Researcher: The target is vacuolar protein sorting-associated protein 24 homolog 1 from Petrosaviidae, possibly just one domain of it.

Target sequence: METVKSLLKPKPTPQQQLREWQRRLRNEGRNIDRQIRDVQREEKKVEKAIREAAKRNDMGSAKALAMEVVRSRKAVNRLYENKAQLNSISMHLGEIVGTNN

Starting minibinder, 93 residues: QALLFLTYATFARLIRLAREFAEDLRGLGPDELARSVEAFVQTVERDAAQAARAFPELISESSDHRVRRRFLYFADPDGRRDLFRVRLTAEEQ

How does this design sit?

Modeller: Every structure and outcome here is a prediction, with no binding measurements behind it. The binder's first helix lies along the helical target, from Leu3 beside target Val39 and Glu42 to Leu28 beside target Pro14 and Leu18. Its second helix runs back past target His92, Ile89 and Arg78, and its third reaches target Arg71. Each mutant is made from the best design so far and compared with it.

Researcher: Binder Phe21, in the first helix, rests against target Trp21 and Leu25. What does Phe21Tyr do?

Modeller: The mutant ranks far lower and has no reliable placement on the target. Tyrosine adds only a hydroxyl, so I infer that this hydrophobic spot poorly accommodates the extra polarity or length.

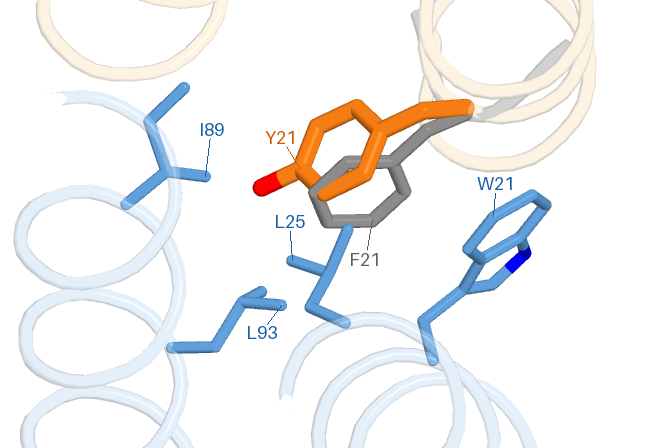
Phe21Tyr, with the old side chain gray, the new one orange, and target Trp21, Leu25, Ile89 and Leu93 blue. In every panel, a dashed line is a polar contact in that particular model; a bond that most other predictions lack is treated as absent in the text.

Researcher: In the binder's second helix, Asp47 lies against target Arg78. How does Asp47Tyr fare?

Modeller: It is a far poorer predicted binder, and its position is uncertain. A bulky neutral ring probably suits the positive arginine less than a small acid does.

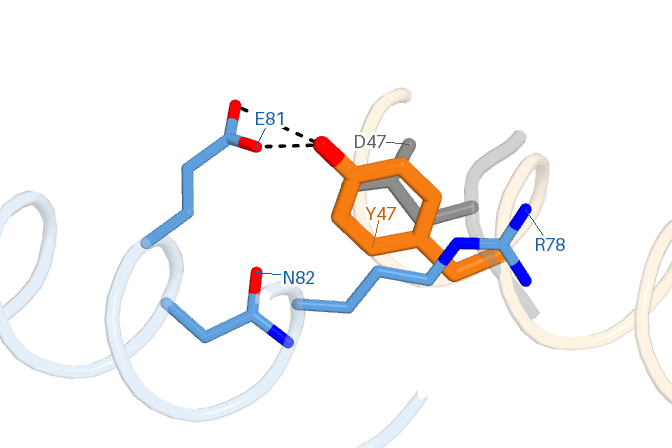
Asp47Tyr beside target Arg78, Glu81 and Asn82.

Researcher: Binder Leu3, early in the first helix, contacts target Val39, Glu42, Glu43, Glu68 and Ser72. What about Leu3Glu?

Modeller: That is predicted to impair binding. The glutamate only grazes target Val39 and Glu42. It gives up hydrophobic packing and is likely repelled by the target's cluster of glutamates.

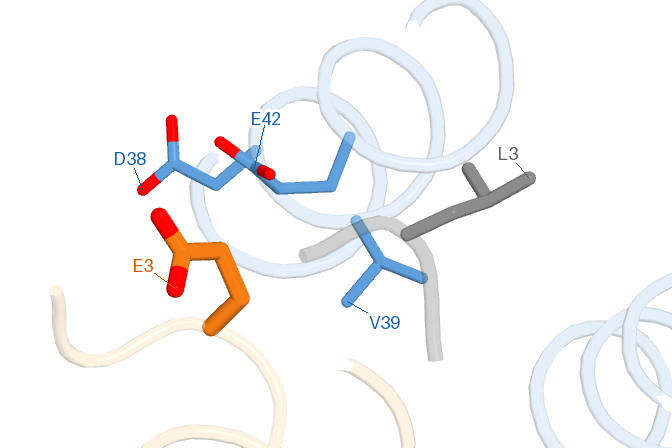
Leu3Glu near target Asp38, Val39 and Glu42, with the old binder overlaid on the new pose.

Researcher: Midway along that helix, Leu14 meets target Glu28 and Ile32. What happens with Leu14Asn?

Modeller: It ranks far lower, with no dependable model of the complex. A shorter, polar amide probably cannot cover target Ile32 as leucine does.

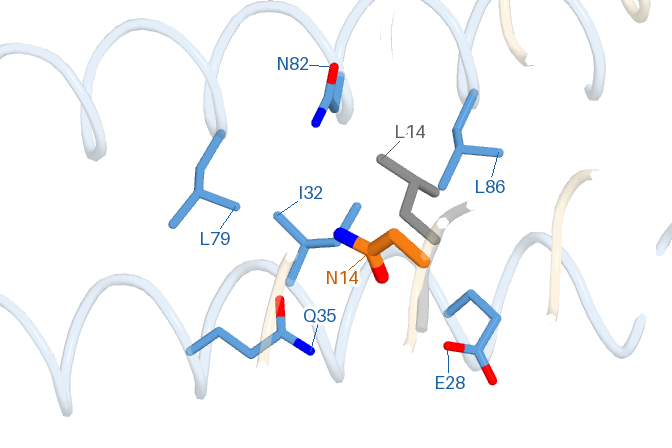
Leu14Asn among target Glu28, Ile32, Gln35, Leu79, Asn82 and Leu86.

Researcher: Val44, in the binder's second helix, just brushes target Asn82. And Val44Tyr?

Modeller: The change is predicted to impair binding severely. No trustworthy arrangement emerges, so the cause is a guess: there may be too little room for a ring between the helices.

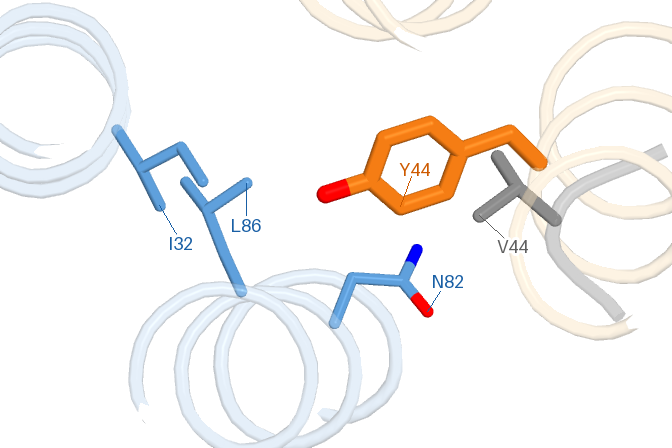
Val44Tyr with target Ile32, Asn82 and Leu86.

Researcher: Back at binder Asp47, next to target Arg78, what does Asp47Glu give?

Modeller: A poorer predicted binder, though the drop is smaller than with tyrosine. Its placement is again uncertain. Since glutamate keeps the charge, aspartate's short reach seems to matter too.

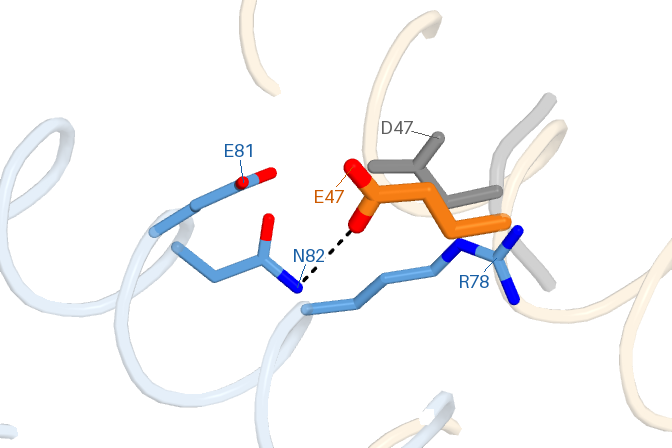
Asp47Glu beside target Arg78, Glu81 and Asn82.

Researcher: Gly79 sits in a binder loop, without consistent target contact. How does Gly79Glu do?

Modeller: It ranks about the same. The glutamate finds no lasting partner either. Elsewhere, binder Thr7 settles against target Val39, to no evident benefit. The starting design remains the best design so far.

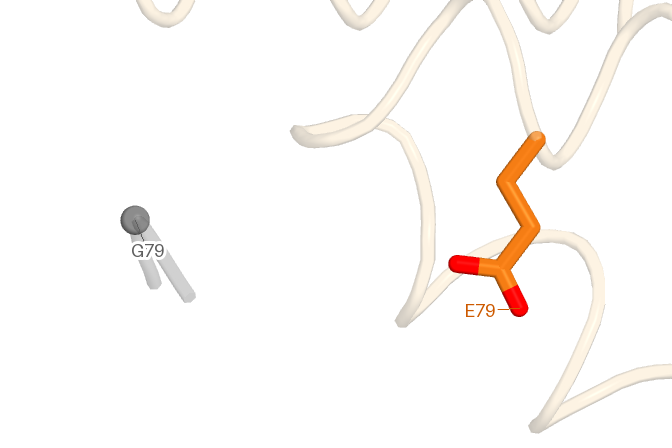
Gly79Glu, with the old binder overlaid on the new pose and no target residue close enough to draw.

Researcher: Phe40, in the binder's second helix, lies across target Asn82, Gln85, Leu86 and Ile89. What about Phe40Gln?

Modeller: This mutant is a much poorer predicted binder and cannot be placed with confidence. The ring likely supplies a broad nonpolar face for target Leu86 and Ile89, which a flexible, polar glutamine cannot replace.

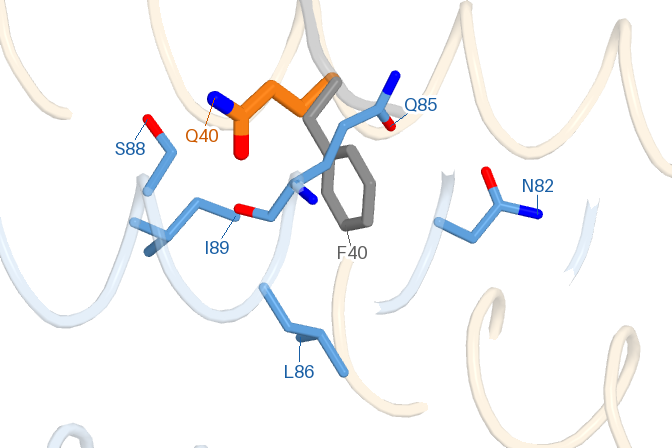
Phe40Gln with target Asn82, Gln85, Leu86, Ser88 and Ile89.

Researcher: Thr7, in the binder's first helix, lightly touches target Val39, Ser72, Ala75 and Leu79. What does Thr7Phe do?

Modeller: It is predicted to improve binding. Phenylalanine packs against those same target residues and also Val76, apparently filling a largely hydrophobic hollow that threonine only skims. The change is carried forward.

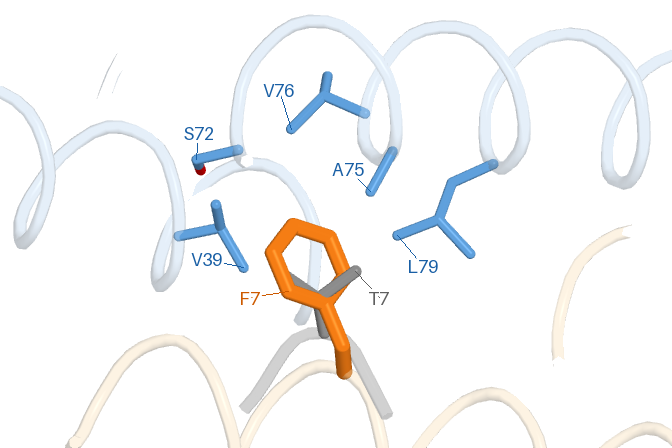
Thr7Phe among target Val39, Ser72, Ala75, Val76 and Leu79.

Researcher: Ile59, in the binder's third helix, has no persistent contact with the target. And Ile59Leu?

Modeller: The mutant ranks level with the Thr7Phe design. Leucine does not engage the target either, which probably explains why the swap matters little.

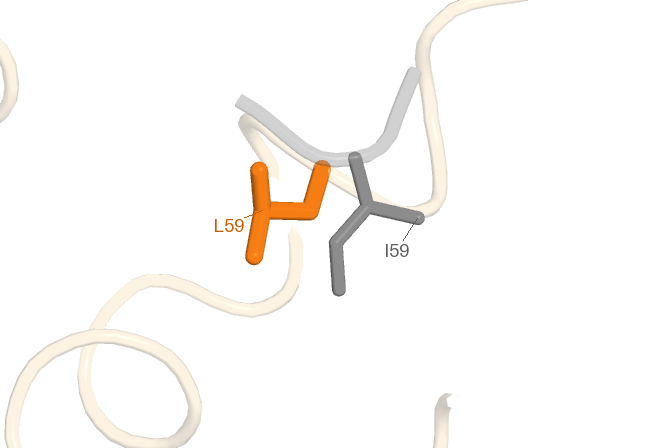
Ile59Leu, with no target residue near enough to show.

Researcher: Val37, in the binder's second helix, sits against target Ile89. How does Val37Thr fare?

Modeller: It ranks higher and joins Thr7Phe in the best design so far. Threonine itself only brushes target Ile89, while binder Phe21 and Leu33 now pack against that residue. The benefit may come from this resettling of its neighbours, since threonine's own contact does not explain it.

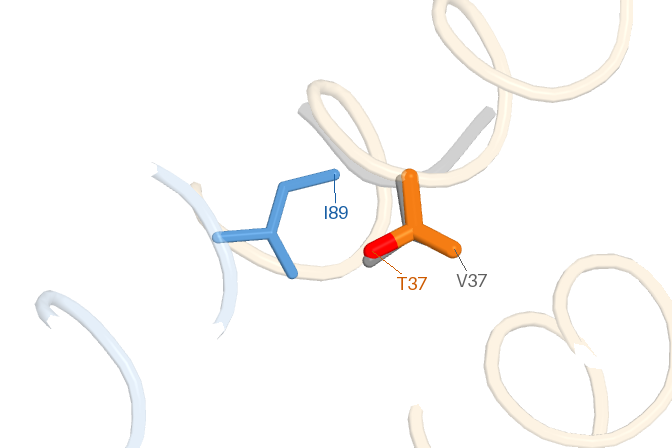
Val37Thr beside target Ile89.

Researcher: Pro30, in the loop between the binder's first two helices, touches target Ile96. What comes of Pro30Leu?

Modeller: A better predicted binder. Leucine keeps target Ile96 and also reaches target Leu18, although binder Leu28 loses its contact with target Gln17. Bridging these hydrophobic side chains plausibly outweighs that loss. The best design so far is now Thr7Phe+Val37Thr+Pro30Leu.

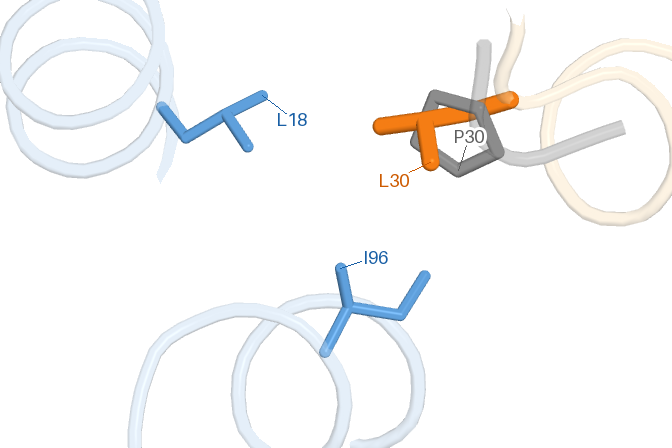
Pro30Leu with target Leu18 and Ile96.

Researcher: Leu6, in the binder's first helix, leans on target Asp38 and Val39. What about Leu6Met?

Modeller: Predicted binding is essentially unchanged, so leucine stays. Methionine keeps those contacts and extends to target Glu42, but touching a charged residue with a nonpolar chain may add little.

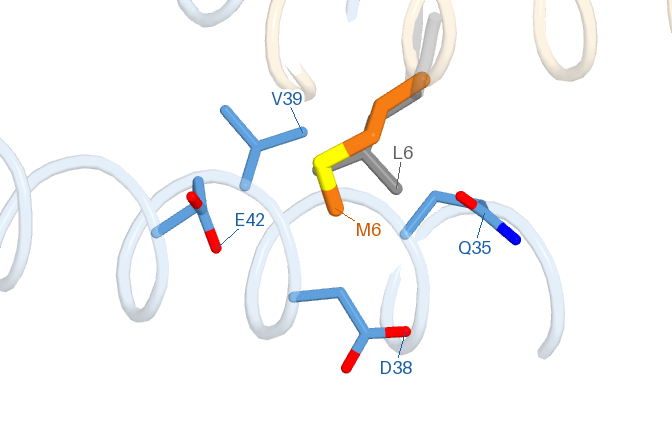
Leu6Met near target Gln35, Asp38, Val39 and Glu42.

Researcher: Val67, in the binder's fourth helix, makes no regular target contact. What does Val67Ala do?

Modeller: It ranks about the same and is not kept. Alanine also stays off the target, but contacts shift elsewhere. Binder Glu61 gains a salt bridge to target Lys63, and binder Phe74 and Phe84 meet target Val70 and Ala66, respectively. Meanwhile binder Ala2 leaves target Glu42, binder Thr10 leaves target Leu79, and binder Ala54 loses its backbone hydrogen bond to target Arg71. The gains and losses may cancel.

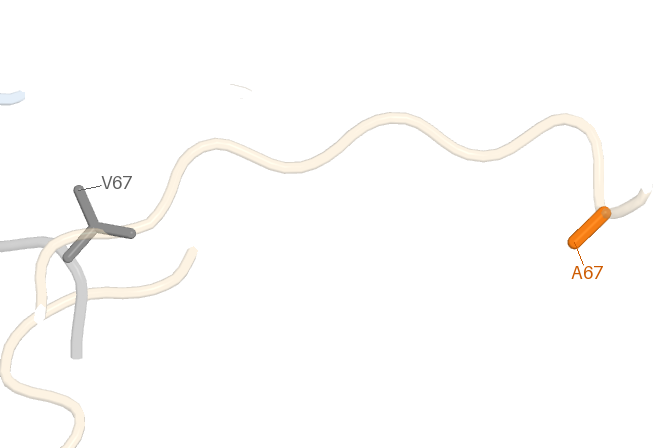
Val67Ala, with the old binder overlaid on the new pose and no target residue within drawing range.

Researcher: Ser36, in the binder's second helix, grazes target Ile89. And Ser36Gln?

Modeller: It is neither a better nor a poorer predicted binder, so serine remains. Glutamine packs against target Ile89 and hydrogen-bonds to target His92. Perhaps the cost of fixing a flexible side chain and shedding its water offsets those contacts.

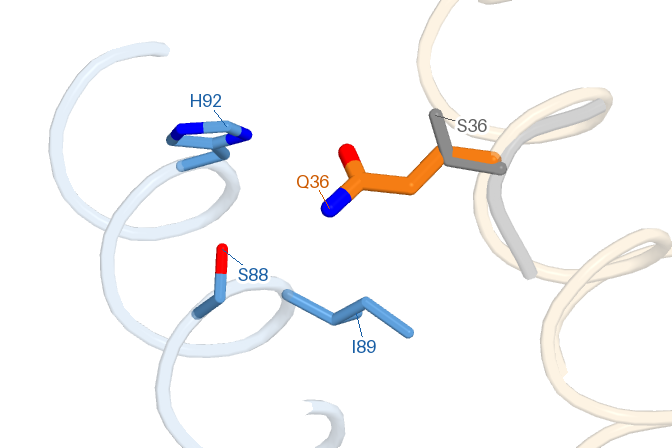
Ser36Gln with target Ser88, Ile89 and His92.

Researcher: Binder Leu14 now contacts target Glu28, Ile32 and Asn82. How does Leu14Ile compare?

Modeller: The two rank about equally, and leucine is retained. Isoleucine keeps only the contact with target Ile32. Set beside the asparagine result, this suggests that hydrophobic cover for Ile32 is the position's main job.

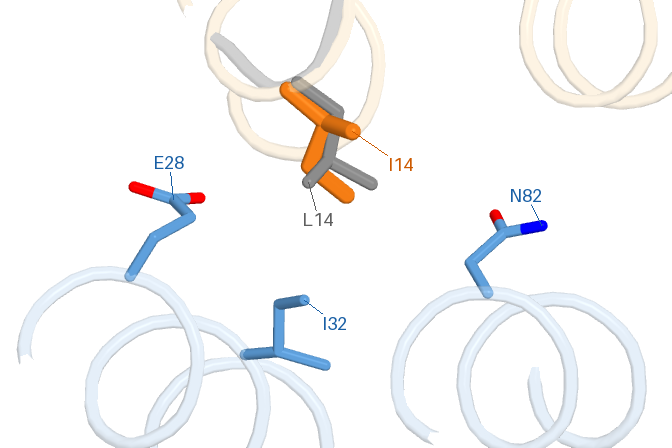
Leu14Ile beside target Glu28, Ile32 and Asn82.

Researcher: Binder Phe21 now touches target Trp21, Leu25, Ile89 and Leu93. What happens with Phe21Ile?

Modeller: It ranks far lower. Isoleucine holds target Trp21 and Leu25 but misses Ile89 and Leu93. Binder Thr10 also loses its packing with target Gln35, as does binder Leu33 with target Ile96. Together with the tyrosine result, this suggests the site needs a ring's reach without a polar tip.

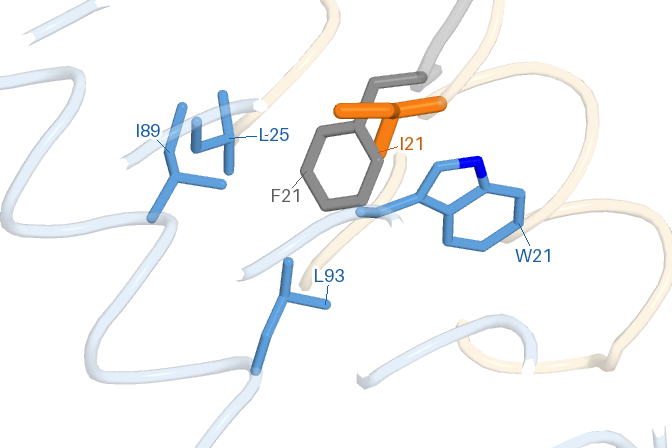
Phe21Ile among target Trp21, Leu25, Ile89 and Leu93.

Researcher: Binder Leu3 currently lies against target Glu42, Glu68 and Ser72. What about Leu3Ile?

Modeller: Predicted binding holds steady, and the change is not adopted. Isoleucine contacts only target Glu42. Exact packing therefore seems unimportant here, and glutamate's penalty may owe more to its charge.

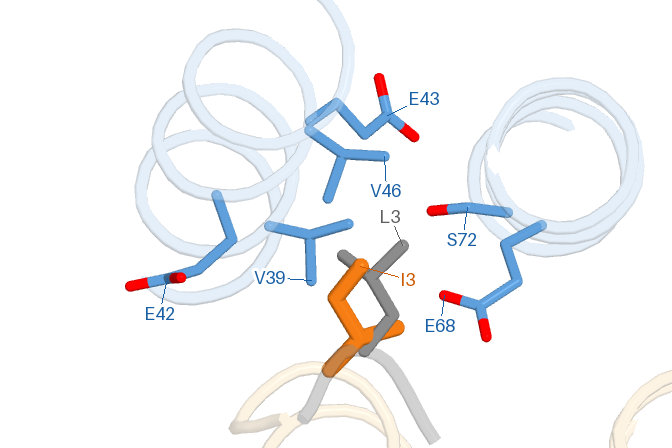
Leu3Ile near target Val39, Glu42, Glu43, Val46, Glu68 and Ser72.

Researcher: Which design is best overall?

Modeller: Thr7Phe+Pro30Leu+Val37Thr. It ranks far higher than the start, and its interface is predicted with confidence.

Its sequence: QALLFLFYATFARLIRLAREFAEDLRGLGLDELARSTEAFVQTVERDAAQAARAFPELISESSDHRVRRRFLYFADPDGRRDLFRVRLTAEEQ

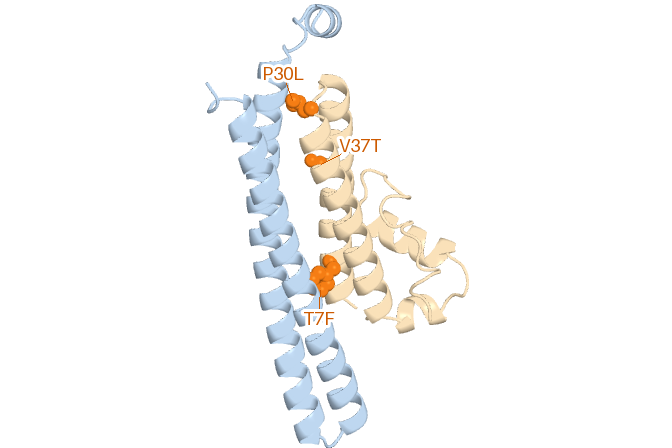
The whole final complex, with the target pale blue, the binder pale orange, and the side chains from Thr7Phe+Pro30Leu+Val37Thr as orange spheres.

Researcher: What does this target want from a binder?

Modeller: The predictions favor a long hydrophobic face with well-fitted side chains. They favor phenylalanine at binder position 7, between target Val39, Val76 and Leu79; at 21, spanning target Trp21, Leu25, Ile89 and Leu93; and at 40, over target Leu86 and Ile89. Binder position 14 takes leucine or isoleucine against target Ile32, and position 3 accepts either too. Leucine at binder position 30 links target Leu18 and Ile96, while threonine is preferred to valine at 37, perhaps through its neighbours.

Polar contacts accompany that face. At binder position 47 the predictions favor aspartate, which in the final model forms a salt bridge with target Arg78 and a hydrogen bond with target Asn82. Binder Arg13, Glu20 and Glu57 pair with target Glu28, Arg24 and Arg71, respectively, though no mutant tests their worth.

On the binder, the predictions argue against polar amides at 14 and 40, an acid at 3, tyrosine or isoleucine at 21, tyrosine at 44, and glutamate or tyrosine at 47. Changes away from the interface make little predicted difference, as do the extra contacts from positions 6 and 36. Added bulk is favored where it brings a nonpolar side chain onto hydrophobic target surface that has room for it.